Client: My target is a MalT-like TPR region domain-containing protein from Lentisphaerota, possibly a single domain of it. The site lies across its helices, and the binder is a nanobody.

Target: MNKAIAVSALGDSRGAVALYGKAIVIRERLVNIEGRSELAGKLAWVKAYRAIAMIQLGETEKGKREALNTISILRSEIKRTGRSDLTTVLKWLESQIDNKL

Starting nanobody: QVQLVESGGSLVQPGGSLRLSCAASGRTSSLFGVGWFRQAPGKEREFVAAIIWPEGSTNYADSAKGRFTLSRDNTKNTVYLQMNSLKPDDTAVYYCAATSLVVTLSRAENYEYWGQGTQVTVSS

The two are predicted to dock like this:
């Protein structure tokens, strides 16, 4: 991914990171405290999107750390639950990363 | 590198239906979003609909809501735009676009890859 990114596209990426951060706070409460387990897939997607957006913005170390944490959680939850929707997230997130973070 | 090829554009009567296809090839596993845009003569390119490639979530412009449906065939790397209740105002060249960037998908400037376009004409 070595195409020059327009200034407006970088602004949109920063906005996306902020919105995903707010969504994560809300969805973590719904899933982890209020037991809305049907939302676990949506929570995983937003975490994955935010991590990749951070890397694309040049916050590489922070984004890599967030991606690895999400991968670790996903692997554990997939083993425990067998949920195919979580496997889909894991595969996508891994495909975005050519090398280990 | 991703290549996009649109098909399915045609002449249809008002109230008719048409299905557009966009076949993606190349490094499609890295994509975040695929969208449809349209451009009528003398007008700016306009957002129609987009899908978050890995998740399948869709978003539509107000002019498309309730009439158009965007879907993806996971086995063929193809997205479809089903257009129902077509109106003369829908006449345009329709473009498929794709991006690997995690960005807002309703803005044309956020897309890295573009197809050649397919003409849709709605006329009695």
């Amino acid at each position: 991914m070595n195409k020059a990114i327009a200034v407006s596209a970088l602004g949109d990426s920063r906005g996306a990171v902020a919105l995903y951060g707010k969504a994560i706070v809300i969805r973590e409460r719904l899933v982890n405290i209020e037991g809305r387990s049907e939302l676990a897939g949506k929570l995983a997607w937003v975490k994955a999107y935010r991590a990749i957006a951070m890397i694309q913005l040049g916050e590489t170390e922070k984004g890599k750390r967030e991606a690895l944490n999400t991968i670790s959680i996903l692997r554990s939850e997939i083993k425990r639950t067998g949920r195919s929707d979580l496997t889909t997230v894991l595969k996508w997130l891994e495909s975005q990363i050519d090398n280990k973070l | 590198q991703v290549q996009l090829v649109e098909s399915g554009g045609s002449l249809v009567q008002p109230g008719g239906s048409l299905r557009l296809s966009c076949a993606a090839s190349g490094r499609t596993s890295s994509l975040f979003g695929v969208g449809w845009f349209r451009q009528a003569p003398g007008k700016e390119r306009e957002f129609v609909a987009a899908i978050i490639w890995p998740e399948g979530s869709t978003n539509y412009a107000d002019s498309a809501k309730g009439r158009f449906t965007l879907s993806r065939d996971n086995t063929k790397n193809t997205v479809y735009l089903q257009m129902n209740s077509l109106k003369p105002d829908d006449t345009a060249v329709y473009y498929c676009a794709a991006t690997s960037l995690v960005v807002t998908l309703s803005r044309a400037e956020n897309y890295e890859y573009w197809g050649q376009g397919t003409q849709v004409t709605v006329s009695s």

How do they meet?

Consultant: The binder's CDR1 and CDR2 loops face an aromatic patch formed by target Trp45, Tyr49 and Trp92, while CDR3 reaches target Asp12, Ser13 and Gln56. Numbering is sequential along each chain, not by an antibody scheme. All structures and outcomes here are computed, not measured. Each mutant is compared with the baseline, the best design so far.

Client: What do S30T in CDR1 and I52F in CDR2 do?

Consultant: The mutant underperforms in silico. Binder Thr30 gains contacts with target Gln96 and Asn99, but binder Ser29 loses its hydrogen bond to Gln96. Phe52 only grazes target Tyr49, where isoleucine packed. Either mutation could be responsible.

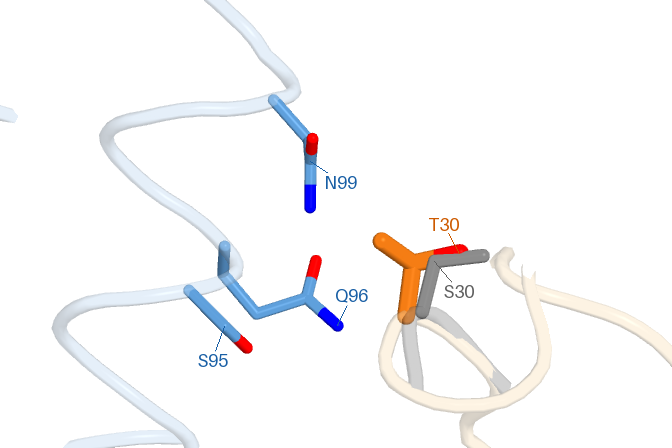
S30T beside target Gln96 and Asn99, with the old side chain gray, the new one orange and target residues blue. Here and below, any dashes link polar atoms that lie close in one sampled model; the discussion ignores those that don't recur across predictions.

Client: And F32R in CDR1 with V102G in CDR3?

Consultant: They are predicted to be severely damaging. In the baseline, binder Phe32 rests on target Tyr49, and Val102 nestles against target Tyr20, Ile52 and Ala53. The mutant cannot be placed reliably, plausibly because a charge and a missing side chain replace hydrophobic packing.

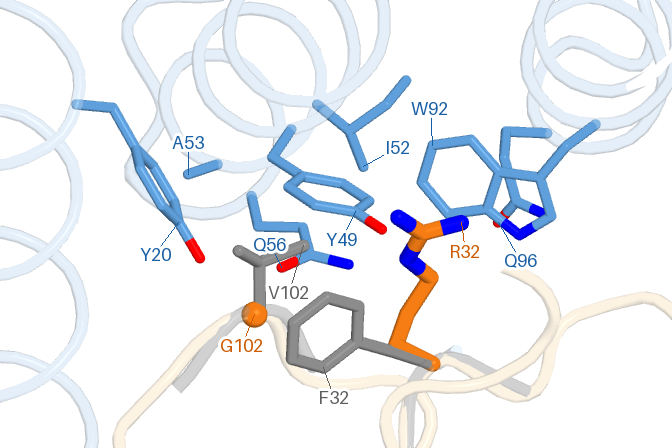
F32R and V102G laid onto the earlier pose, near target Tyr20, Tyr49 and Ala53.

Client: What about E55D in CDR2?

Consultant: It is predicted to be tolerated, without gain, so the baseline stays. The shorter acid still lies against target Trp45 and Tyr49 and hydrogen-bonds to the tyrosine.

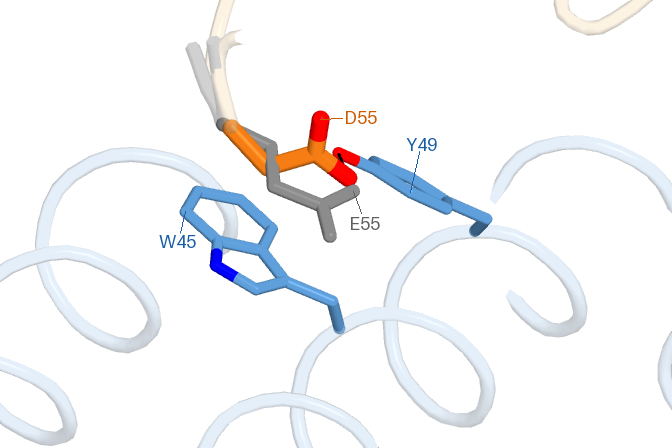
E55D beside target Trp45 and Tyr49.

Client: L31I in CDR1 with N110Y in CDR3?

Consultant: The modelled interaction hardly changes. Binder residue 31 stays marginal. Tyr110 hydrogen-bonds to the backbone of target Ser8, whereas asparagine bonded to target Asp12. That aspartate loses its salt bridge to binder Arg107 but gains hydrogen bonds from Thr104, so the exchanges may cancel.

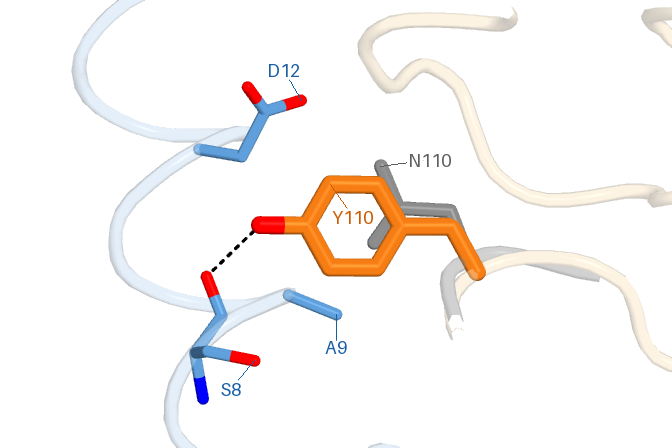
N110Y beside target Ser8, Ala9 and Asp12.

Client: How does S30T fare alone?

Consultant: It performs like the baseline in silico. Threonine leans on target Asn99, where serine brushed target Gln96. This points to I52F as the earlier liability, perhaps because its ring fits poorly beside target Tyr49.

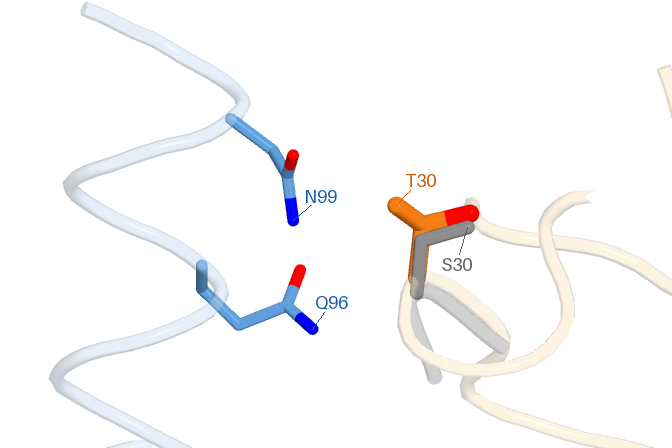
S30T beside target Gln96 and Asn99.

Client: What of F32V with S100K in CDR3?

Consultant: The pair is expected to reduce affinity. Binder Lys100 keeps the backbone hydrogen bond to target Gln56, but Val32 no longer reaches target Tyr49, and binder Glu55 also loses hold of that ring. The smaller residue 32 is the likelier cause, though it is not isolated.

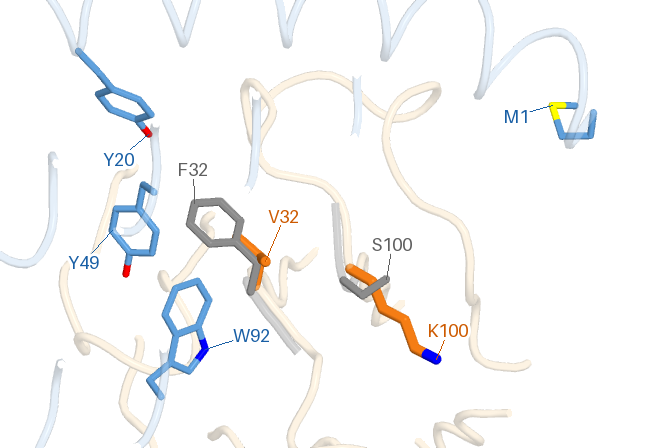
F32V and S100K with target Met1, Tyr20, Tyr49 and Trp92.

Client: And L101I in CDR3?

Consultant: Predicted affinity stays about level. The side chain shifts from target Met1 to Ile5, trading one hydrophobic neighbor for another. The starting design remains the baseline.

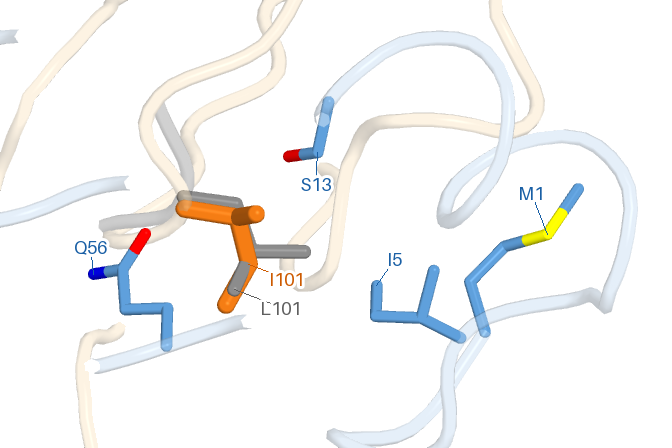
L101I near target Met1 and Ile5.

Client: What happens with P54M in CDR2 and E109H in CDR3?

Consultant: This mutant outperforms the baseline in silico, and both mutations carry forward. Binder Met54 sits on target Trp45 and Trp92 as proline did, while Ser29 gains a backbone hydrogen bond to that Trp92. Binder Glu109 only skimmed target Ser8, and His109 has no stable partner. Flexible methionine may suit the tryptophans better, but neither mutation can take sole credit.

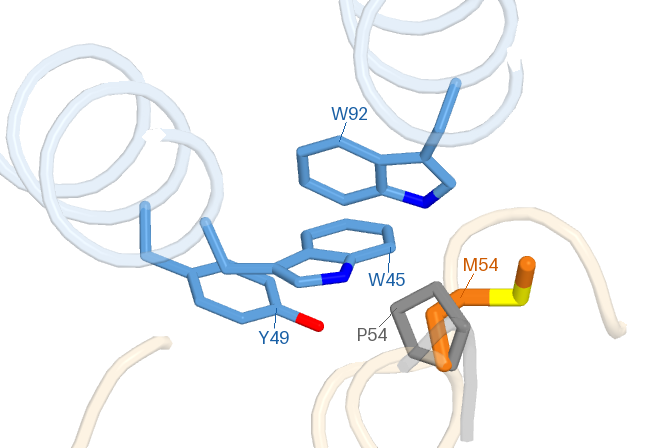
P54M beside target Trp45, Tyr49 and Trp92.

Client: E55M with S57T, both in CDR2?

Consultant: The modelled interaction gets weaker. In this baseline, binder Glu55 forms a salt bridge with target Lys42 and a backbone hydrogen bond to target Tyr49. Methionine keeps the aromatic packing and adds target Val46, but loses those polar links. Binder residue 57 is peripheral either way, so the missing charge is a reasonable suspect.

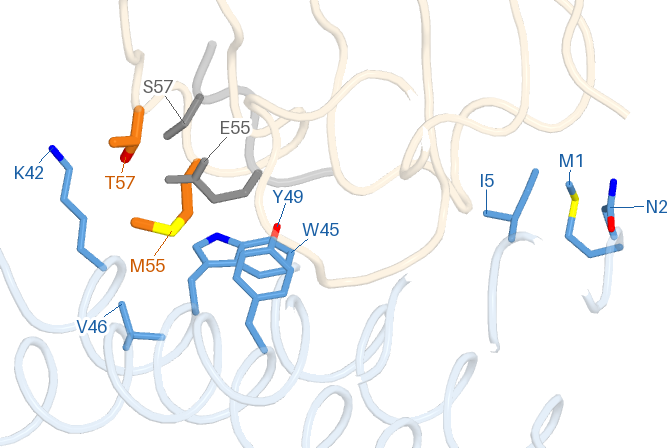
E55M and S57T with target Lys42, Trp45, Val46 and Tyr49.

Client: What does V103T in CDR3 do?

Consultant: It is expected to enhance affinity, and it joins the baseline. Threonine rests against target Ser13 just as valine did, so the contacts do not explain the gain. A hydroxyl on a similarly shaped side chain may suit this polar neighborhood.

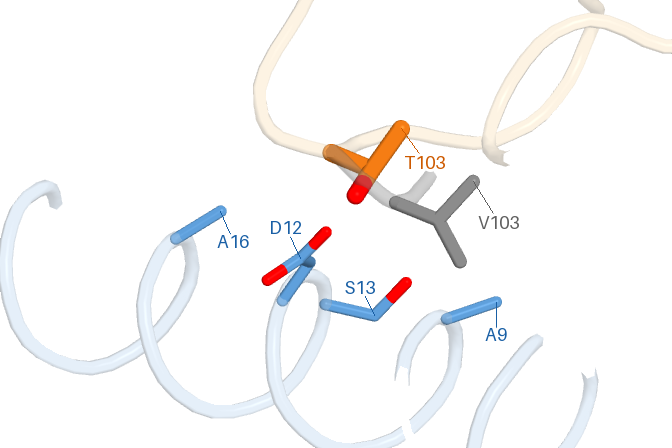
V103T near target Ala9, Asp12, Ser13 and Ala16.

Client: And S30T on this baseline?

Consultant: By the model, it is about as likely to bind, and it is not kept. Serine and threonine alike only brush target Gln96.

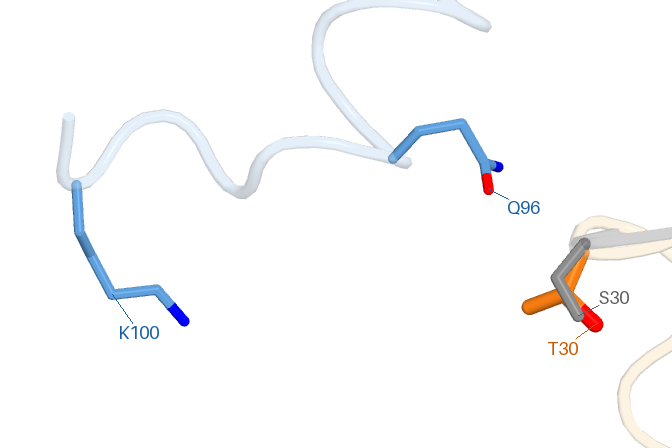
S30T near target Gln96 and Lys100.

Client: How about I52L with L101K?

Consultant: That mutant is far less likely to bind, by the model. Binder Leu52 still meets target Tyr49, and residue 101 still scarcely reaches target Gln56. Nearby, CDR1's hydrogen bonds shift from Ser29 to Ser30 and Leu31, and binder Glu55 loses its backbone bond to target Tyr49. The loops may be sitting differently, but the contacts do not account for so large a drop.

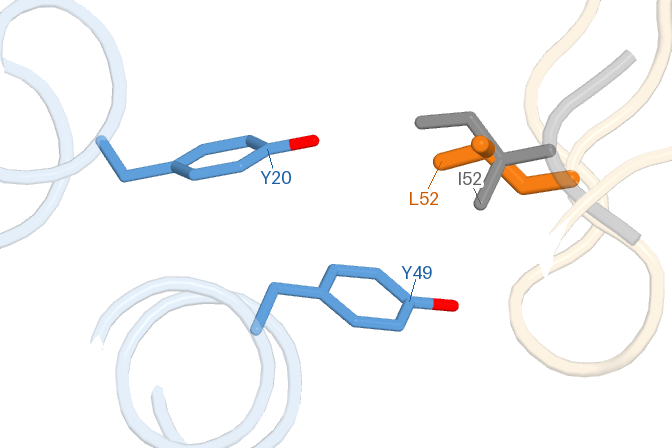
Binder I52L beside target Tyr20 and Tyr49.

Client: S100P together with T103V?

Consultant: The combination is predicted to be damaging. Binder Pro100 retains the backbone bond to target Gln56, and Val103 touches target Asp12 as well as Ser13. However, binder Val102 loses its backbone bond to Ser13, and His109 loses the contacts it has in this baseline with target Ser8 and Ala9. Undoing V103T probably contributes, and proline may also constrain the loop.

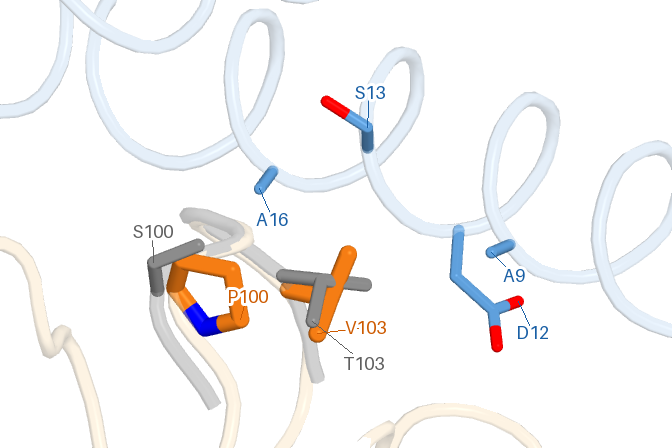
T103V and S100P with target Ala9, Asp12 and Ser13.

Client: What does E55D do now?

Consultant: It underperforms in silico. Aspartate keeps target Trp45 but loses Tyr49 and the salt bridge to Lys42. The same mutation was neutral in the starting design, which lacked that bridge, so glutamate's extra reach seems to matter once the bridge forms.

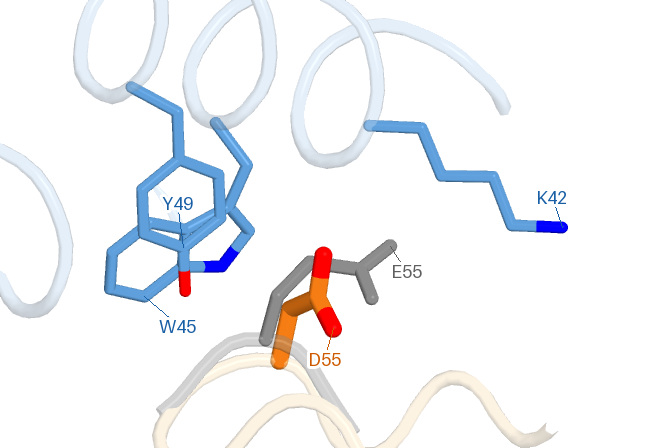
E55D near target Lys42, Trp45 and Tyr49.

Client: And F32W?

Consultant: It is expected to reduce affinity sharply. Phenylalanine lay against target Tyr49, whereas tryptophan leaves no trustworthy arrangement to inspect. The larger ring may simply not fit.

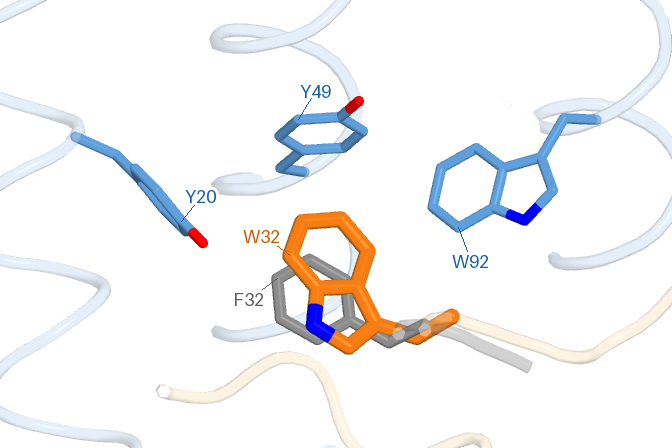
F32W with target Tyr20, Tyr49 and Trp92.

Client: What about E55D with V102L?

Consultant: The modelled interaction gets much weaker, and the binder's placement becomes uncertain. In the baseline, binder Val102 fits among target Tyr20, Tyr49 and Ala53, with backbone bonds to target Ser13 and Gln56. E55D alone costs less, suggesting that leucine adds harm, perhaps by overfilling this pocket.

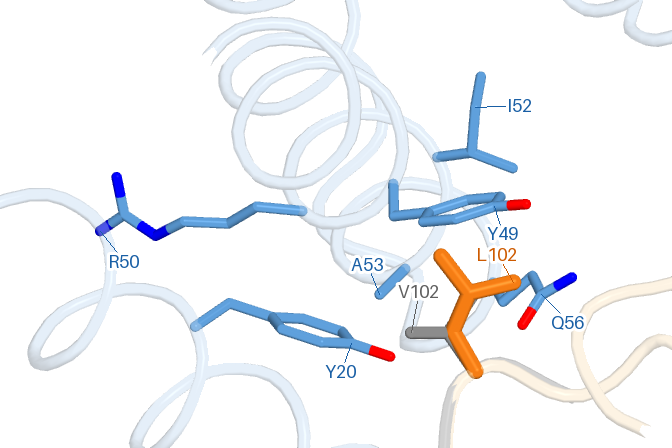
V102L with target Tyr20, Tyr49, Ala53 and Gln56.

Client: Which design is best overall?

Consultant: The one carrying P54M, V103T and E109H. It far outperforms the start in silico, although its predicted interface is only moderately confident.

Its sequence: QVQLVESGGSLVQPGGSLRLSCAASGRTSSLFGVGWFRQAPGKEREFVAAIIWMEGSTNYADSAKGRFTLSRDNTKNTVYLQMNSLKPDDTAVYYCAATSLVTTLSRAHNYEYWGQGTQVTVSS

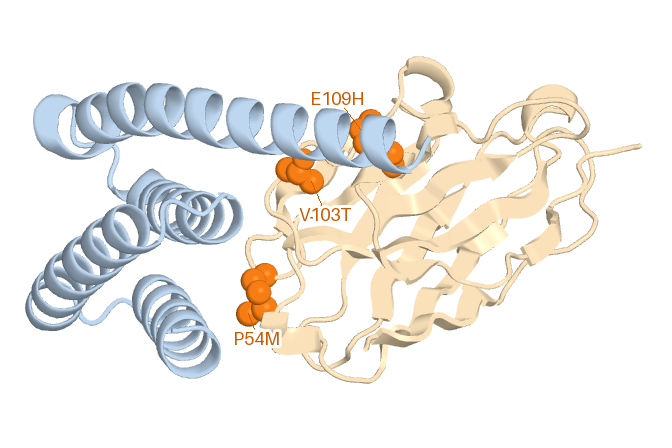
The whole final complex, target pale blue and binder pale orange, with side chains that differ from the start as orange spheres.

Client: So what does this target want from a binder?

Consultant: The predictions favor well-fitted hydrophobic side chains on the aromatic patch: binder Phe32 and Ile52 against target Tyr49, and Met54 against target Trp45 and Trp92. Beside them, binder Glu55 supplies an acid long enough to reach target Lys42.

In CDR3, they favor compact Val102 in the pocket, backbone hydrogen bonds from residues 100 and 102 to target Gln56, and small, polar Thr103 against target Ser13. Binder Arg107, His109 and Asn110 give target Asp12 charged or polar partners, though that arrangement appears adaptable.

Conservative changes at binder positions 30, 31 and 101 are predicted to be tolerated without benefit. The predictions argue against resizing residues 32 or 102 and against shortening or neutralizing Glu55. Replacing binder Ile52 also looks risky, although that evidence, like much of the rest, comes from paired mutations.